# Side-chain swaps in a minibinder against SarZ

Target, the HTH-type transcriptional regulator SarZ from Loigolactobacillus: MTKPIRLEEQLCFSLYTAQKQYNKYYATALAPFHLTYPQFIVLLALWEHDTLTVNDLGHYLNLDSGTLTPLLKRLEKDDWVERRRDTVDERRVLIHLTQKALSQRDTIYDRVNNCLTHLNFTPEQYDDLKKEVDLITAHLQQFTENTDTLKI

Starting minibinder, 75 residues: MTKAQRKAIESAVHYLAKINDVLDERKEELERILEEDENLSDEEREEIEREIEILEEIIDEIFEVHDYLIFLLMQ

Folding the sequences together gives this model.
Amino acid sequence: MTKPIRLEEQLCFSLYTAQKQYNKYYATALAPFHLTYPQFIVLLALWEHDTLTVNDLGHYLNLDSGTLTPLLKRLEKDDWVERRRDTVDERRVLIHLTQKALSQRDTIYDRVNNCLTHLNFTPEQYDDLKKEVDLITAHLQQFTENTDTLKI
Amino acid sequence: MTKAQRKAIESAVHYLAKINDVLDERKEELERILEEDENLSDEEREEIEREIEILEEIIDEIFEVHDYLIFLLMQ
């Protein structure tokens, strides 16, 4: 008789569980700054590019303006960003980092990175794990693409 | 996530944003009354302050749901 695979023995359940714990990890790391993960992702984009229009940011994050606007309003209320009309083209709204965001960048970055290293992995172990997860992703994508392109 | 699932989440985000806009407008109205109305009794001031606190709690709770839905869109 073939023994059913217990849920805890299935790789897909381990990945699901790890993703849930990873989300909690970000929430914990960001809590001292009163930032959520979406807010942090917006700040990351702005720290990388310095200034973006609302449209550029929406495209970069794959979010429409109706979804992005409340997130930006909350960031602006909490003094992380400012929305300013573009002096060159007044139909565009620019998102600027505040002095608070600029001054706290390195502290936030260190805490997020430091918490990740607390997984007790060396940098080499971490890279190896990422490689294996990336391989799983690539194989699943290949399977999905092959199924979609099969004519049979 | 399917296109239909994404559309449903975006609609929910948009509805939650509208609800919070209405709650913010009410909160701002009450804050203006506290600042401008010199004839409020101490009891009236306390009641208005309590309502503002409740609105802030509801606004924050709705934003937490809104934020989680955006998180799902980022997956």

The site on SarZ combined a largely nonpolar surface (Tyr37, Pro38, Ile41, Leu63, Pro70 and Leu71), polar residues such as Thr36, Asp64 and Thr67, and a basic stretch formed by Lys73, Arg74 and Lys77. The binder met it with two helices. All structures and outcomes here were computed by predicting each complex and scoring its interface, and none was measured. Each candidate was made from and compared with the working design, the best one up to that point.

## Candidate 1: His14→Tyr/Ala17→Val/Leu73→Thr

In the binder's first helix, His14 hydrogen-bonded to target Asp64 and Thr67, and Ala17 rested on target Pro70. In its second, Leu73 met target Leu63. The candidate came out far behind in the prediction and was dropped. No reliable binding arrangement emerged, so the cause was uncertain, though losing the histidine's hydrogen bonds may have contributed.

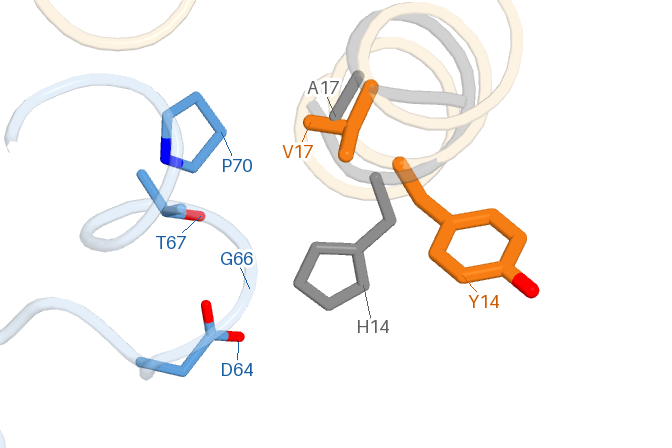
His14→Tyr and Ala17→Val near target Asp64, Thr67 and Pro70, with old side chains gray, new ones orange and target residues blue. In every panel, a dashed line is a polar contact in that particular model; the text goes by what most predictions agree on, which may be fewer bonds.

## Candidate 2: Lys27→Glu/Asp67→Leu/Met74→Val

Binder Lys27 lay near the like-charged target Lys77, Asp67 hydrogen-bonded to target Thr36, and Met74 covered target Tyr37, Pro38 and Ile41. These swaps underperformed heavily in silico and were discarded. The binder could not be placed with confidence. Leucine lacks a hydrogen-bonding side chain and valine has less reach than methionine, either of which might have outweighed any relief of repulsion.

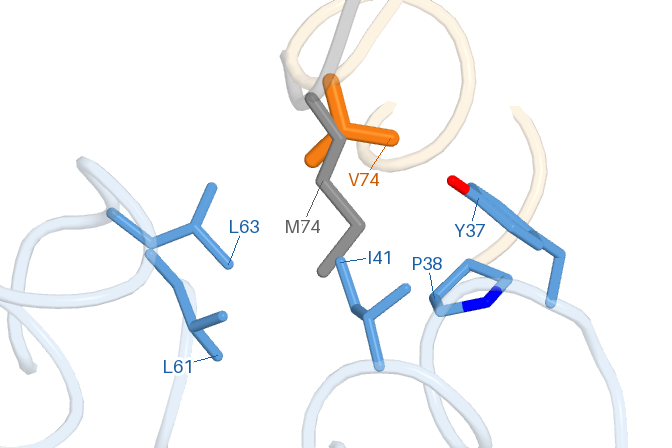
Met74→Val beside target Tyr37, Pro38 and Ile41.

## Candidate 3: Asp21→Tyr/Phe63→Glu/His66→Ile

Binder Asp21 formed a salt bridge with target Lys73, while Phe63 and His66, in the second helix, lay against target Arg74 and Pro70, respectively. The candidate was superior by the score and became the working design. Tyr21 only grazed target Lys73, Glu63 kept the packing on target Arg74 and added a salt bridge, and Ile66 sat on target Pro70. Isoleucine plausibly suited the nonpolar proline ring, but no swap was isolated.

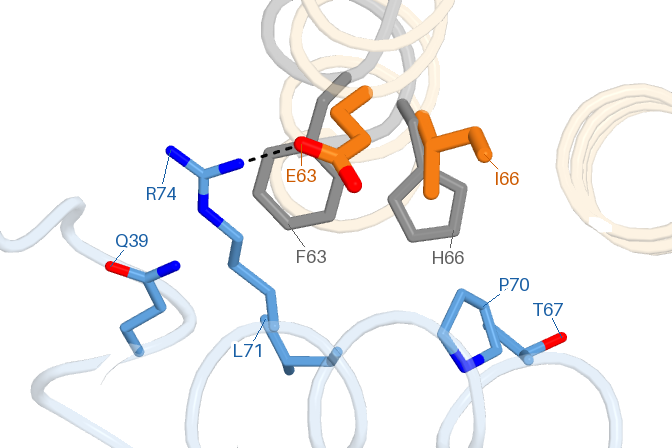
Phe63→Glu and His66→Ile with target Pro70, Leu71 and Arg74.

## Candidate 4: Glu31→Gln/Glu64→Asp

Neither Glu31 in the binder's first helix nor Glu64 in its second touched the target consistently. The pair came out ahead in the prediction and was kept. Gln31 stayed off the interface, but binder Asp64 and Asp67 now formed salt bridges with target Arg74, while Asp60 lost its own. Binder Glu63 gained a bridge to target Lys77, which was no longer close to binder Lys27. Better charge pairing may explain the gain.

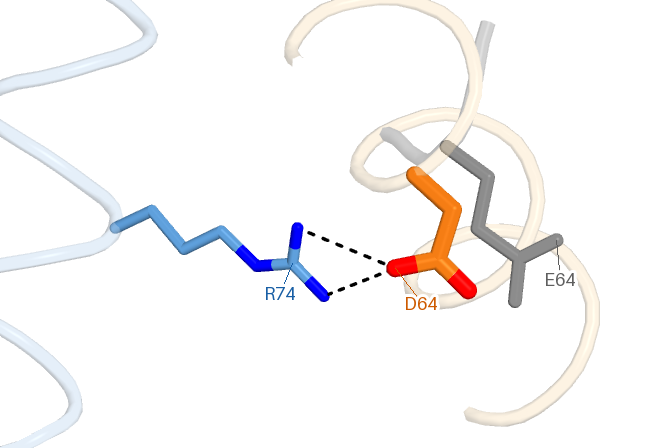
Glu64→Asp and target Arg74.

## Candidate 5: Glu63→Phe

Binder Glu63 bridged target Arg74 and Lys77, and also met the arginine through packing and a backbone hydrogen bond. Restoring phenylalanine outperformed the working design in silico, and the swap was carried forward. Phe63 retained only the packing, and binder Asp67 also lost its bridge to target Arg74. A broad ring against arginine was apparently worth more than these ion pairs, perhaps because charged groups must shed water to meet. Candidate 3 may therefore have gained through its other swaps.

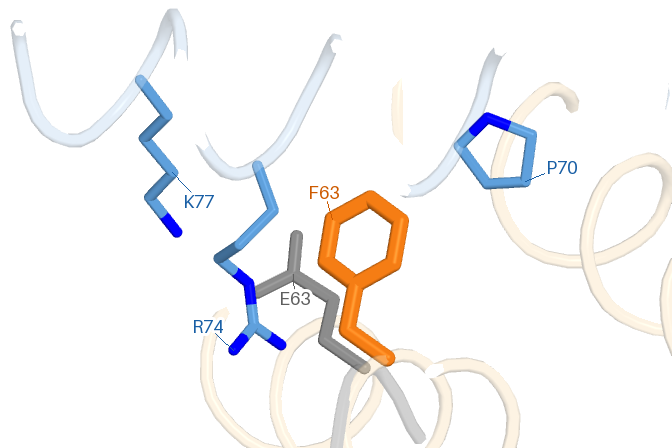
Glu63→Phe next to target Pro70, Arg74 and Lys77.

## Candidate 6: Phe63→Leu/Ile70→Lys/Phe71→Ile

Along the binder's second helix, Phe63 leaned on target Arg74, Ile70 sat among target Pro38, Thr67 and Leu71, and Phe71 spanned target Asn23, Tyr37 and Pro38. By the score the candidate was far inferior, and it was set aside. No dependable complex was predicted. A charge in the mostly nonpolar surroundings of position 70 was a plausible cause, although two aromatic rings were also removed.

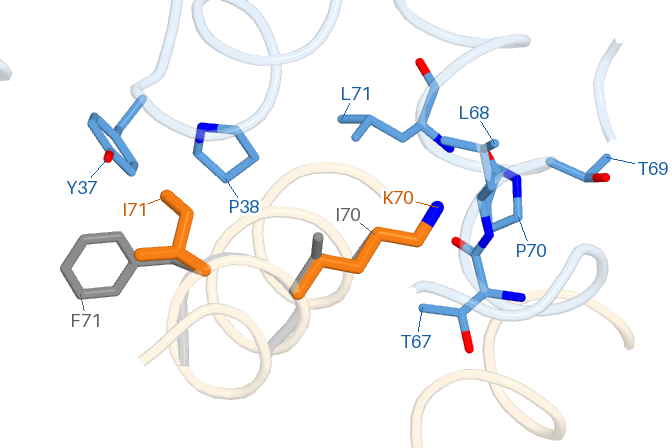
Ile70→Lys and Phe71→Ile, overlaid on the earlier design's pose, with target Tyr37, Pro38, Thr67 and Leu71.

## Candidate 7: Glu25→Asp/Glu28→Leu/Asp67→Glu

Binder Glu25 and Glu28, in the first helix, had no stable target partners, whereas Asp67 hydrogen-bonded to target Thr36 and touched target Pro38. The candidate underperformed in silico and was not kept. Glu67 held the hydrogen bond and reached target Gln39 and Leu71, but left Pro38. The longer side chain may have fitted less well, though the other swaps, still out of contact, could have affected the helix.

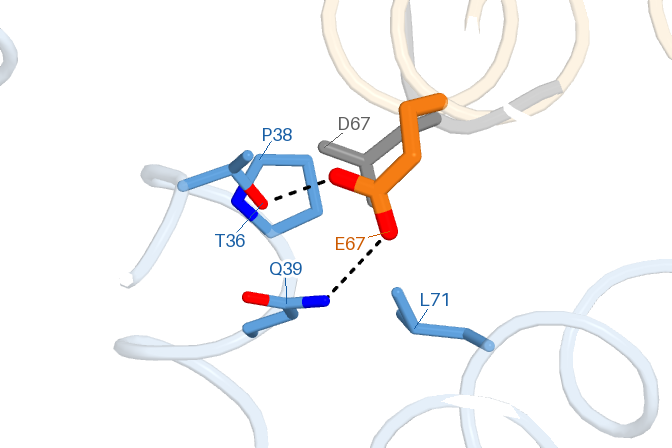
Asp67→Glu among target Thr36, Pro38, Gln39 and Leu71.

## Candidate 8: Val13→Tyr/Asp60→Asn/Phe63→Leu

Binder Val13 contacted target Thr67, Asp60 by now paired with target Lys77, and Phe63 lay along target Arg74. The prediction put this candidate far behind, leaving the working design in place. Its position on the target was unresolved, so contacts offered no explanation. Tyrosine may have been too bulky at position 13, or leucine a poor substitute for the ring at 63.

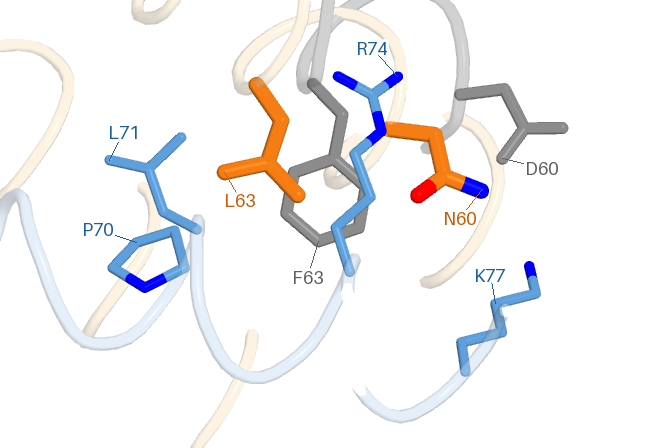
Phe63→Leu and Asp60→Asn near target Arg74 and Lys77.

## Candidate 9: Asp64→Trp/Asp67→Asn/Ile70→Val

Binder Asp64 no longer had a persistent partner. Asp67 met target Thr36 and Pro38, and Ile70 met target Pro38, Thr67 and Leu71. The combination proved far inferior by the score and was dropped. Trp64 reached target Thr36 and the smaller Val70 kept isoleucine's partners, but neither binder Asn67 nor Phe71 packed against target Pro38. Looser coverage of that proline may have contributed.

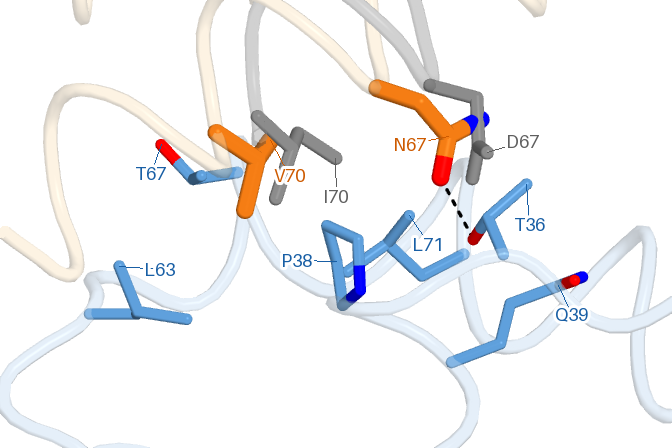
Ile70→Val and Asp67→Asn with target Thr36, Pro38, Thr67 and Leu71.

## Candidate 10: Tyr21→Asp/Asp60→Asn/Met74→Leu

Binder Tyr21 made no lasting contact, Asp60 bridged target Lys77, and Met74 lay on target Tyr37, Pro38 and Ile41. This candidate outperformed the working design in silico and replaced it. Asp21 recovered the salt bridge to target Lys73, Asn60 hydrogen-bonded to target Arg74, and Leu74 added target Leu63 to methionine's partners. Both the polar pairing and the wider nonpolar contact could have helped, and their shares were not separable.

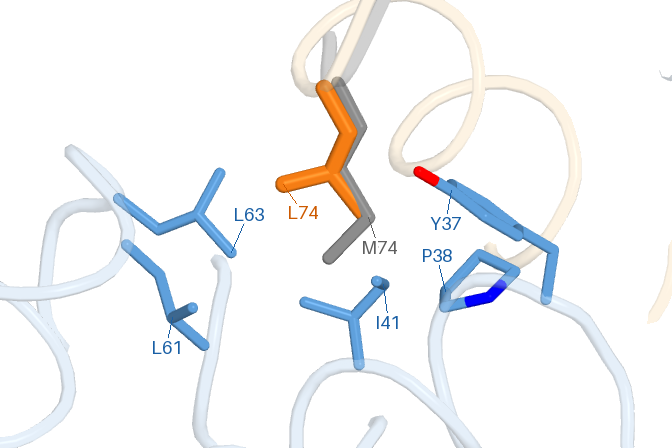
Met74→Leu beside target Tyr37, Pro38, Ile41 and Leu63.

## Candidate 11: Asp67→Asn

Binder Asp67 hydrogen-bonded to target Thr36 and packed against both it and Pro38. Alone, the swap came out behind in the prediction, so aspartate stayed. Asn67 kept the hydrogen bond, but it and binder Phe71 lost target Pro38, as in candidate 9. New contacts from binder Phe63 to target Gln39 and from Ile70 to target Leu63 suggested that the helix had settled into a less favorable position.

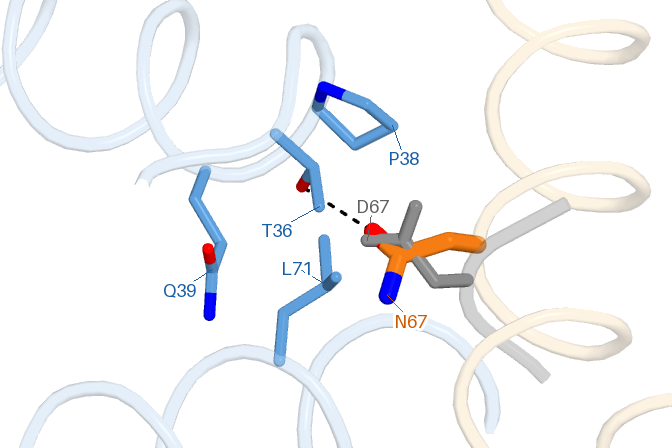
Asp67→Asn near target Thr36, Pro38 and Gln39.

## Candidate 12: Glu10→Ala/Ile59→Val/Leu73→Lys

Binder Glu10 sat near the similarly charged target Asp64, Ile59 brushed target Arg74, and Leu73 rested on target Leu63. The candidate underperformed by a wide margin in silico and was discarded. Ala10 and Val59 made only marginal contact, while binder Lys73 kept the packing and bridged target Asp64. Binder His14, however, lost its hydrogen bonds to that aspartate and the target Thr67 backbone, along with its contact with target Gly66. The lysine may have competed with the histidine for Asp64.

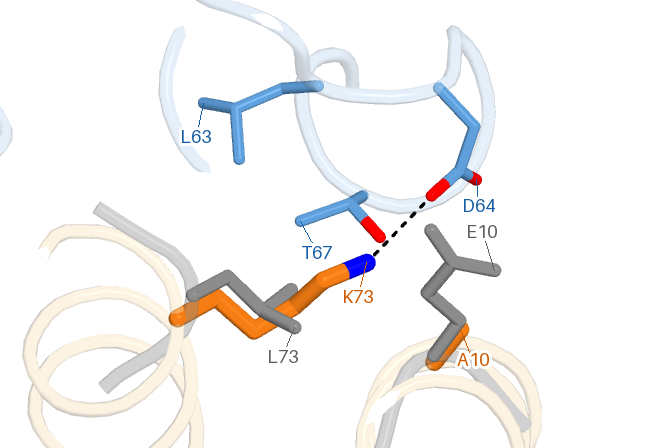
Leu73→Lys and Glu10→Ala with target Leu63, Asp64 and Thr67.

## Candidate 13: Phe71→Pro

Binder Phe71, late in the second helix, covered target Asn23, Tyr37 and Pro38. Proline was far inferior by the score and was not adopted. It touched only target Pro38, and binder Leu74 lost target Pro38 and Ile41. Besides removing the aromatic surface, proline cannot donate a backbone hydrogen bond and probably distorted the end of the helix.

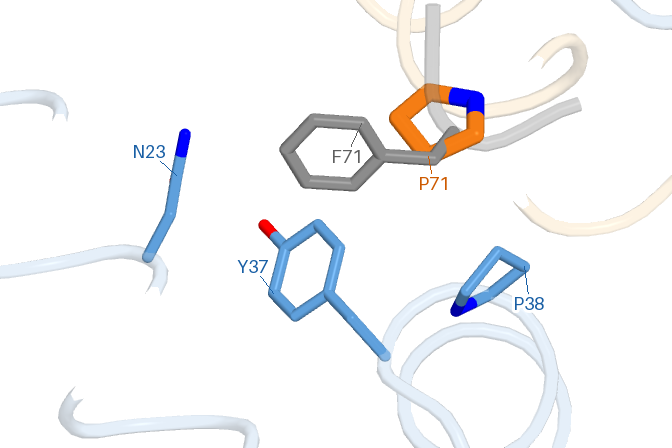
Phe71→Pro facing target Asn23, Tyr37 and Pro38.

## Candidate 14: His14→Tyr/Lys27→Ala/Phe71→Ile

Binder His14 engaged target Asp64, Gly66 and Thr67, Lys27 again lay near target Lys77, and Phe71 met target Asn23, Tyr37 and Pro38. In the prediction the candidate fell far behind, and the working design stood. Tyr14 and Ala27 held no consistent contacts, and Ile71 reached only target Pro38. Losses at positions 14 and 71 likely outweighed a new salt bridge from binder Asp24 to target Lys77.

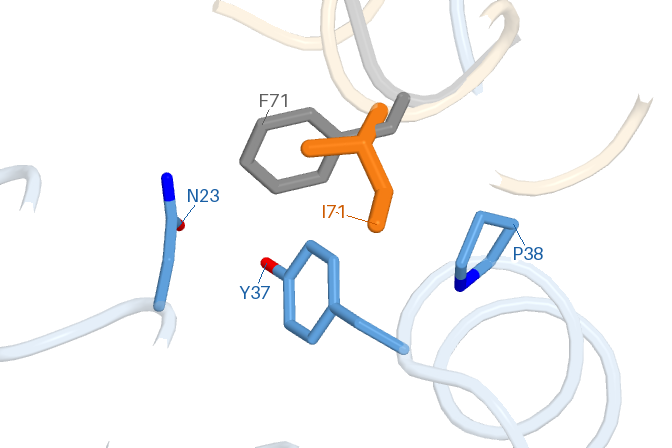
Phe71→Ile beside target Asn23, Tyr37 and Pro38.

## Candidate 15: Phe63→Glu/Phe71→Leu

Binder Phe63 now touched target Leu71 as well as Arg74, and Phe71 still spanned target Asn23, Tyr37 and Pro38. The pair was inferior by the score and was not retained. Glu63 bridged target Arg74 and Lys77, and binder Asp64 and Asp67 also paired with that arginine. However, the new leucine missed target Asn23, binder Asp67 left target Pro38, and Asn60 lost its hydrogen bond. Consistent with candidate 5, salt bridges seemed not to compensate for aromatic packing.

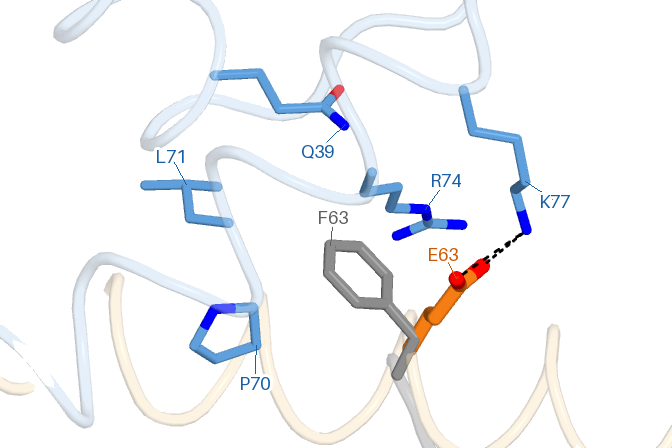
Phe63→Glu with target Leu71, Arg74 and Lys77.

## Candidate 16: Arg6→Ala/Ile59→Ser/Leu74→Ile

Binder Arg6 hydrogen-bonded to the backbone of target Asn62, Ile59 skimmed target Arg74, and Leu74 contacted target Tyr37, Pro38, Ile41 and Leu63. These swaps underperformed in silico and were dropped. Ala6 lost the hydrogen bond, while Ser59 and Ile74 kept their predecessors' partners. The missing bond was one possible cause, and serine's weaker preference for helices another.

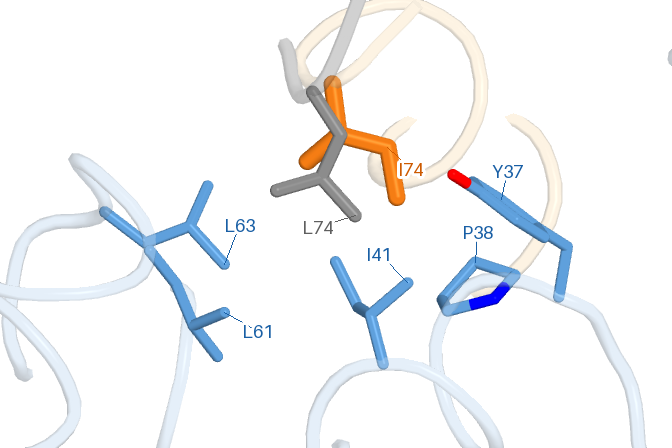
Leu74→Ile among target Tyr37, Pro38, Ile41 and Leu63.

## The final design and what SarZ favors

Candidate 10 was the best overall. It came out far ahead of the start, with a confidently predicted interface, and differed from it by Glu31→Gln/Asp60→Asn/Glu64→Asp/His66→Ile/Met74→Leu.

Final sequence: MTKAQRKAIESAVHYLAKINDVLDERKEELQRILEEDENLSDEEREEIEREIEILEEIINEIFDVIDYLIFLLLQ

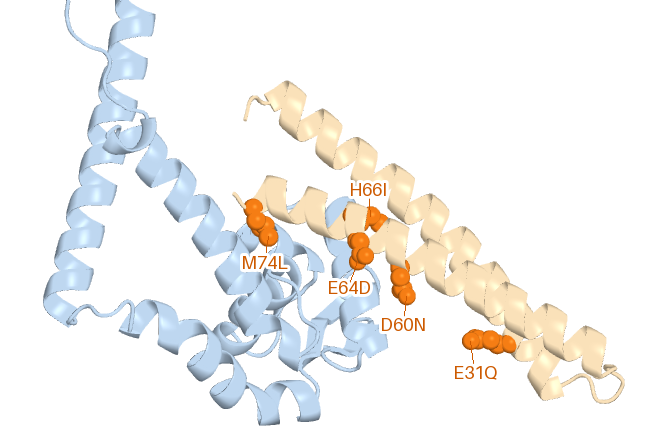
The final complex, with the target pale blue, the binder pale orange and side chains that differ from the start as orange spheres.

The predictions favored a largely nonpolar face on the binder's second helix. It held aromatic rings at position 63, against target Arg74, and at 71, across target Asn23, Tyr37 and Pro38. Aliphatic side chains at 66, 70, 73 and 74 covered the surface from target Pro70 to Leu63 and Ile41, and a short acid at 67 met target Thr36 while preserving contact with Pro38. Single swaps supported binder Phe63, Asp67 and Phe71, the last only against proline, and the other preferences rested on combined swaps.

Around this core, the favored design kept small side chains at binder positions 13 and 17, and polar links from Arg6 to target Asn62, His14 to target Asp64 and Thr67, Asp21 to target Lys73, and Asn60 to target Arg74. The predictions argued against proline at 71, tyrosine at 13 or 14, lysine at 70 or 73, and gaining salt bridges at the expense of aromatic packing or the His14 hydrogen bonds.